A minibinder against ribosomal protein L7/L12

A phenylalanine on a helix, with leucines and charged side chains around it, marks this site on the target, the 50S ribosomal protein L7/L12 from Bombilactobacillus. All structures and binding outcomes here are computed predictions, and none has been measured.

The target sequence is: MNKQQILNLLGLAYKAHCVISGQDLVLKSLKQRQVEFVFLASDLSTTFLKKITSILDQYQVSFTTDFSQAELSQAIGRLRKTIAITDQGFAKRFKELTMIN

The starting design, a helical minibinder of 94 residues, is: MEEELRRAQETLERMREAVRGEPTVSQAISDILYIVVALREGPTERRVNAVISMLKHLISLAEAAGLRSRALRFAYREARRILRVMRRIRRAMQ

The binder's second helix presents Gln27, Asp31, Tyr34 and Ile35, and its third presents Arg46, Arg47, Ala50 and Met54. Each mutant is made from and compared with the working design, the best so far, and only improvements are carried forward.

Changing aspartate 31 to histidine reduces predicted binding. The aspartate lies against target Leu9 and forms a salt bridge with Arg93. Histidine lacks the negative charge, which may be why the mutant cannot be placed reliably.

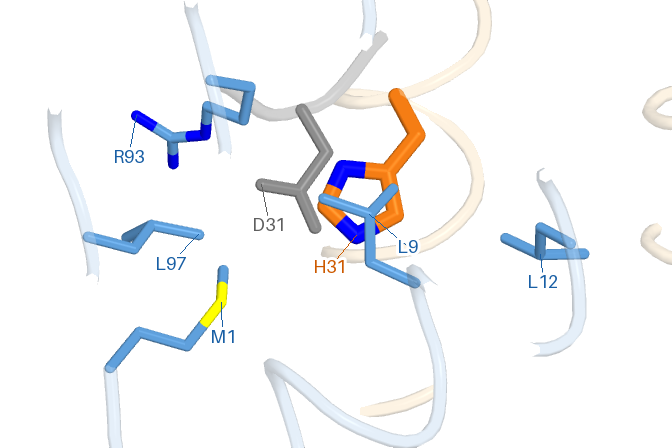
Aspartate 31 to histidine, with the old side chain gray, the new one orange and target residues, including Leu9 and Arg93, blue. In every panel, a dashed line is a polar contact in that particular model; only those that persist from model to model count as bonds in the text.

With arginine 47 to asparagine, predicted binding is reduced. The arginine pairs with Asp87 in a target loop. A short, neutral amide cannot replace that salt bridge, a likely reason the pose becomes uncertain.

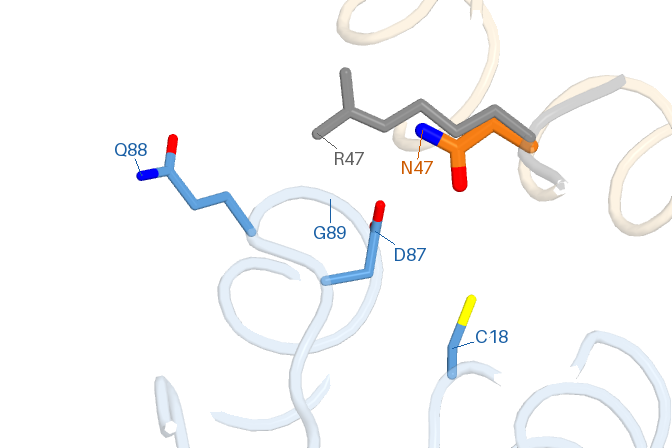
Arginine 47 to asparagine, overlaid on the earlier pose near target Cys18 and Asp87.

Alanine 50 to arginine reduces predicted binding. The alanine's methyl group rests on target Phe90, where a long, charged side chain probably has no room. No dependable arrangement emerges for the mutant.

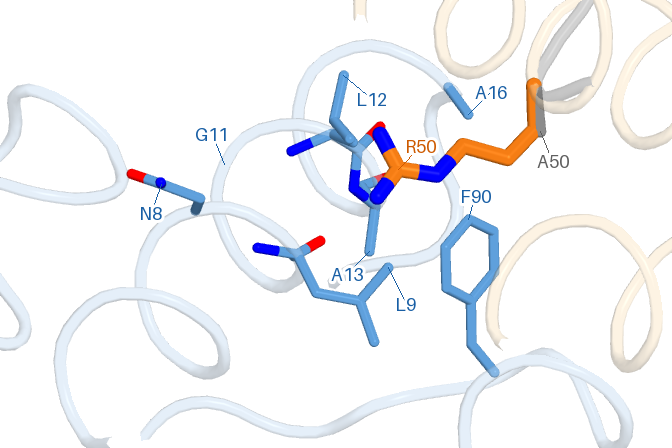
Alanine 50 to arginine, overlaid on the earlier pose near target Leu12, Ala16 and Phe90.

Taking alanine 50 to glycine also reduces predicted binding and leaves the docking in doubt. Glycine removes the methyl that meets target Phe90 and may loosen the helix, so smallness alone seems insufficient.

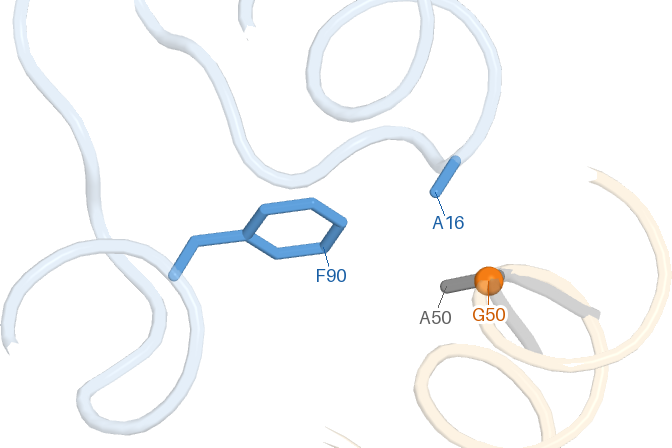
Alanine 50 to glycine, overlaid on the earlier pose beside target Ala16 and Phe90.

For arginine 46 to histidine, predicted binding is reduced. The arginine lies along His17 in a target loop. Histidine may lack the reach, though the mutant's placement is too uncertain to tell.

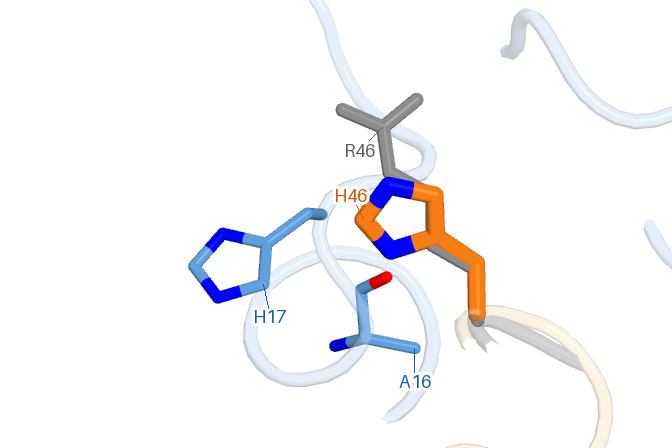
Arginine 46 to histidine, beside target Ala16 and His17.

Tyrosine 34 to leucine gives reduced predicted binding, with no well-defined complex. The ring spreads across target Lys92, Arg93 and Glu96, and leucine, with neither a flat face nor a hydroxyl, presumably suits these long, charged side chains less well.

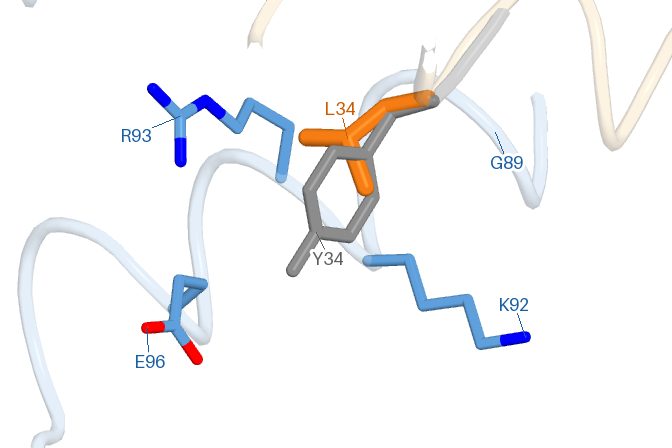
Tyrosine 34 to leucine, overlaid on the earlier pose near target Lys92, Arg93 and Glu96.

On changing glutamine 27 to glycine, predicted binding is greatly improved. The glutamine touches and hydrogen bonds to target Gln5, whereas glycine bonds through its backbone to both Gln5 and Arg93. Removing the side chain may let the helix settle closer. Gly27 joins the working design.

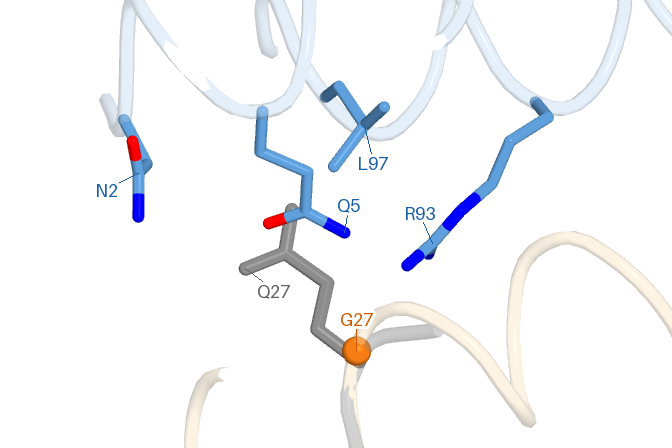
Glutamine 27 to glycine, with target Gln5 and Arg93.

Aspartate 31 to leucine greatly reduces predicted binding. The aspartate now hydrogen bonds to target Gln5 as well as touching Leu9 and pairing with Arg93. Leucine can make neither polar interaction, which probably explains the lack of a settled pose.

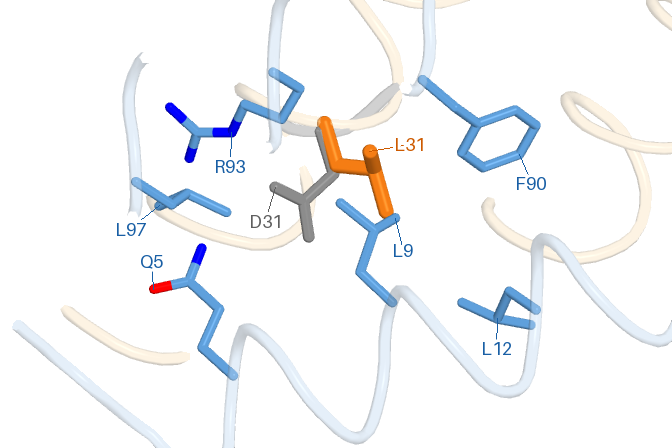
Aspartate 31 to leucine, overlaid on the earlier pose near target Gln5, Leu9 and Arg93.

Alanine 92 to arginine leaves predicted binding essentially unchanged. At this position on the binder's fourth helix, neither residue keeps contact with the target, and the alanine stays.

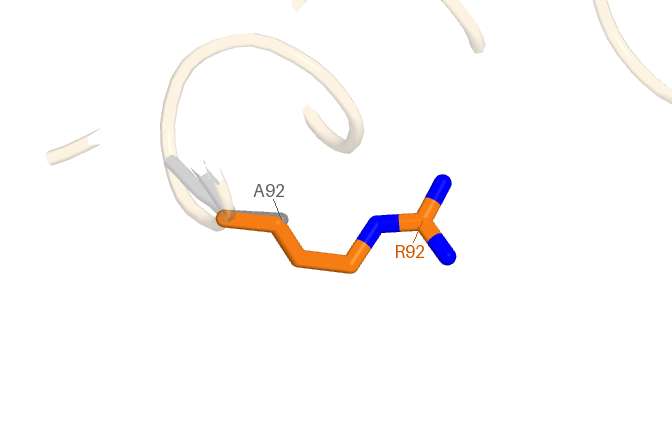
Alanine 92 to arginine, with no target residue near enough to draw.

With isoleucine 32 to leucine, predicted binding is improved. Neither side chain, on the second helix, steadily touches the target. Elsewhere, binder Met54 and His57 gain contact with target Leu12, while hydrogen bonds are lost from binder Gly27 to target Arg93 and from binder Arg46 to the target's His17 backbone. The benefit looks indirect, perhaps a shift in how the helices sit. Leu32 is kept.

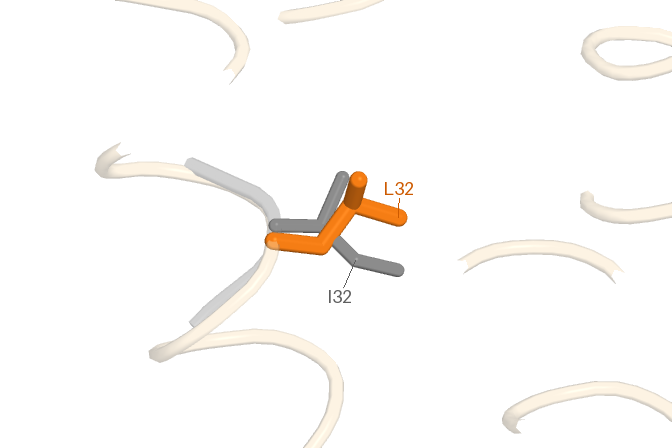
Isoleucine 32 to leucine, with no target residue close enough to show.

Substituting arginine 46 to phenylalanine greatly reduces predicted binding. In this working design the arginine leans on target Cys18, and the mutant has no trustworthy placement. Taken with the histidine result, this suggests that the loop prefers a flexible, charged partner to a ring.

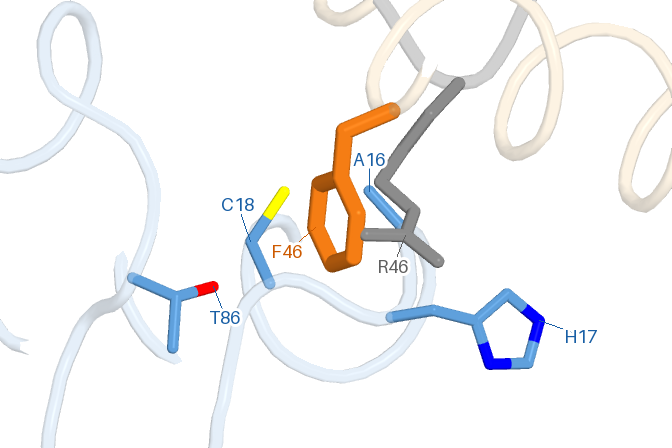
Arginine 46 to phenylalanine, near target His17, Cys18 and Thr86.

Aspartate 31 to leucine, now alongside Leu32, again greatly reduces predicted binding and leaves the pose unresolved. The added packing on target Leu12 apparently cannot make up for the aspartate's bonds to Gln5 and Arg93.

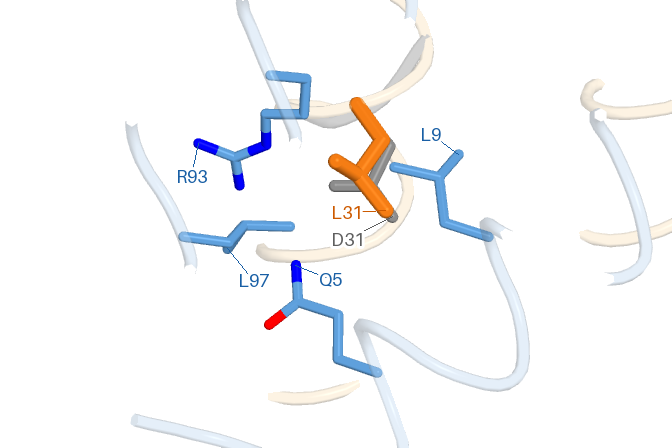
Aspartate 31 to leucine, overlaid on the earlier pose among target Gln5, Leu9, Arg93 and Leu97.

Serine 53 to isoleucine improves predicted binding. From the third helix, the serine only grazes target Leu12, while isoleucine lies against Lys15 and Ala16. The lysine's carbon chain and the alanine's methyl offer a nonpolar surface that a larger hydrophobic residue plausibly covers better. Ile53 is carried forward.

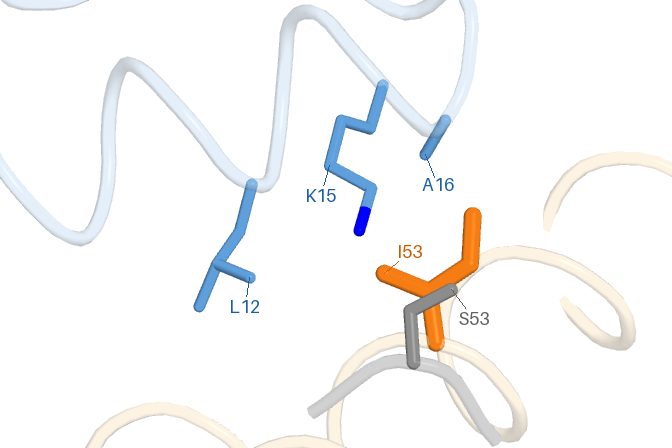
Serine 53 to isoleucine, with target Leu12, Lys15 and Ala16.

After changing tyrosine 34 to asparagine, predicted binding is reduced. The tyrosine here contacts target Lys92 and Arg93 and hydrogen bonds to Glu96. Asparagine keeps only the Arg93 contact and seems too short to span the patch.

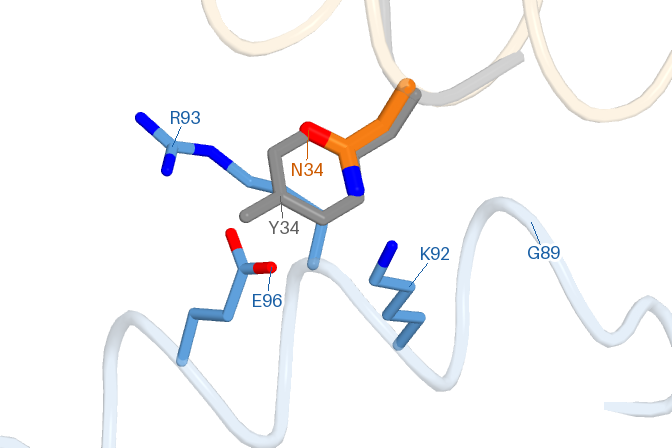
Tyrosine 34 to asparagine, facing target Lys92, Arg93 and Glu96.

For isoleucine 35 to valine, predicted binding is about unchanged. Isoleucine touches target Gly89 and Phe90, and valine retains just Phe90, suggesting that the glycine contact adds little. The working design keeps Ile35.

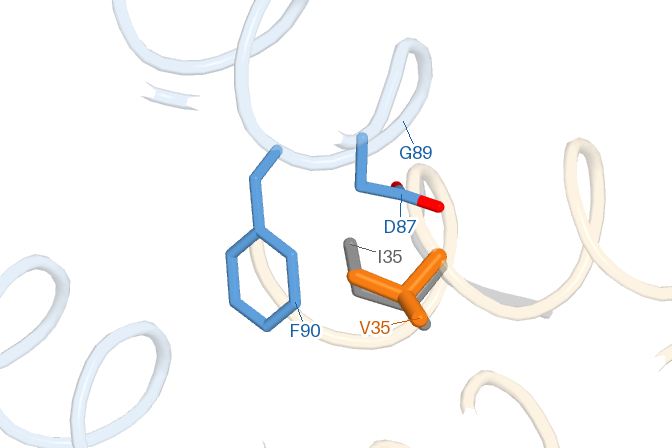
Isoleucine 35 to valine, beside target Gly89 and Phe90.

Isoleucine 35 to tyrosine reduces predicted binding. The tyrosine still meets target Gly89 and Phe90 and adds packing and a hydrogen bond with Asp87. Binder Asp31 gains packing against target Gln5, but binder Tyr34 loses target Lys92. The bulky ring may disturb its neighbour, although the contacts alone do not settle the cause.

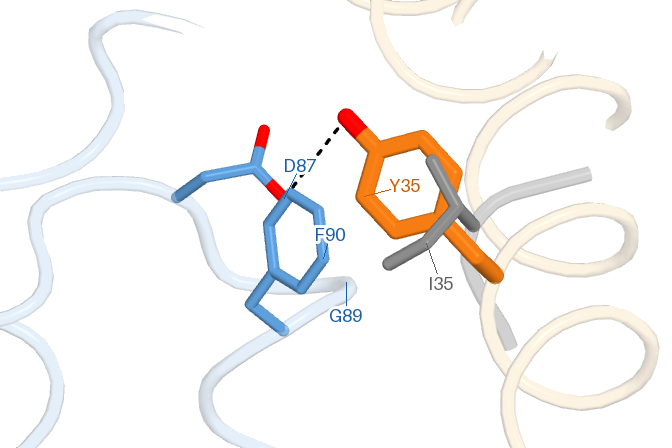
Isoleucine 35 to tyrosine, with target Asp87, Gly89 and Phe90.

With tyrosine 34 to tryptophan, predicted binding is greatly reduced. Tryptophan preserves the contacts with target Lys92 and Arg93 and the hydrogen bond to Glu96, and also rests against that glutamate. These contacts do not account for the loss.

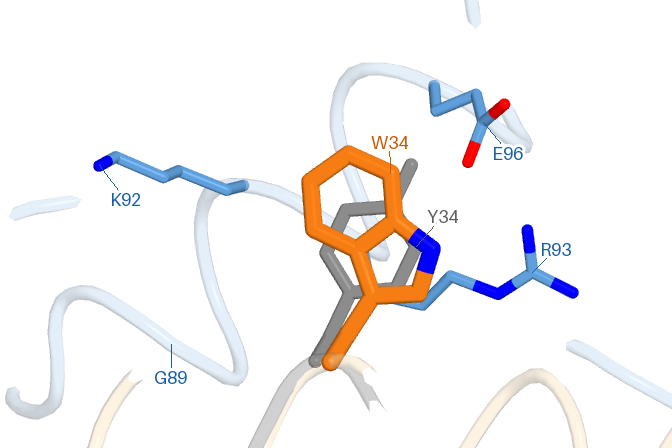
Tyrosine 34 to tryptophan, near target Lys92, Arg93 and Glu96.

The best design overall combines glutamine 27 to glycine, isoleucine 32 to leucine and serine 53 to isoleucine. Its predicted binding is greatly improved over the start, and its interface is modelled with confidence.

Its sequence is: MEEELRRAQETLERMREAVRGEPTVSGAISDLLYIVVALREGPTERRVNAVIIMLKHLISLAEAAGLRSRALRFAYREARRILRVMRRIRRAMQ

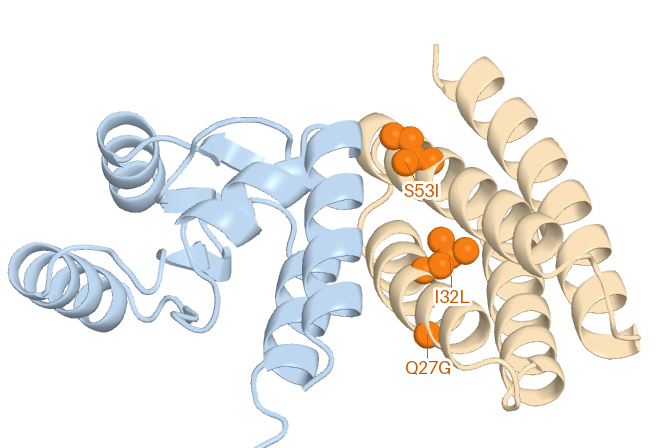
The whole final complex, with the target pale blue, the binder pale orange and the substitutions at positions 27, 32 and 53 as orange spheres.

On the binder's second helix, the predictions favor glycine at 27, with its backbone bonded to target Gln5, and aspartate at 31, engaging Gln5 and Arg93. They favor tyrosine at 34, across target Lys92, Arg93 and Glu96, and a modest branched side chain at 35, isoleucine or valine, against Phe90. Leucine is preferred at 32, apparently for an indirect effect.

On the third helix, they favor arginines at 46 and 47 for the target's loop residues Cys18 and Asp87, alanine at 50 against Phe90, and a hydrophobic isoleucine at 53 over Lys15 and Ala16. Binder Met54 and His57 cover target Leu12, with the methionine also on Phe90, though neither is varied here. The predictions argue against giving up the charge at 31 or 47, putting rings at 35 or 46, using arginine or glycine at 50, and trading Tyr34 for either a smaller side chain or the larger tryptophan.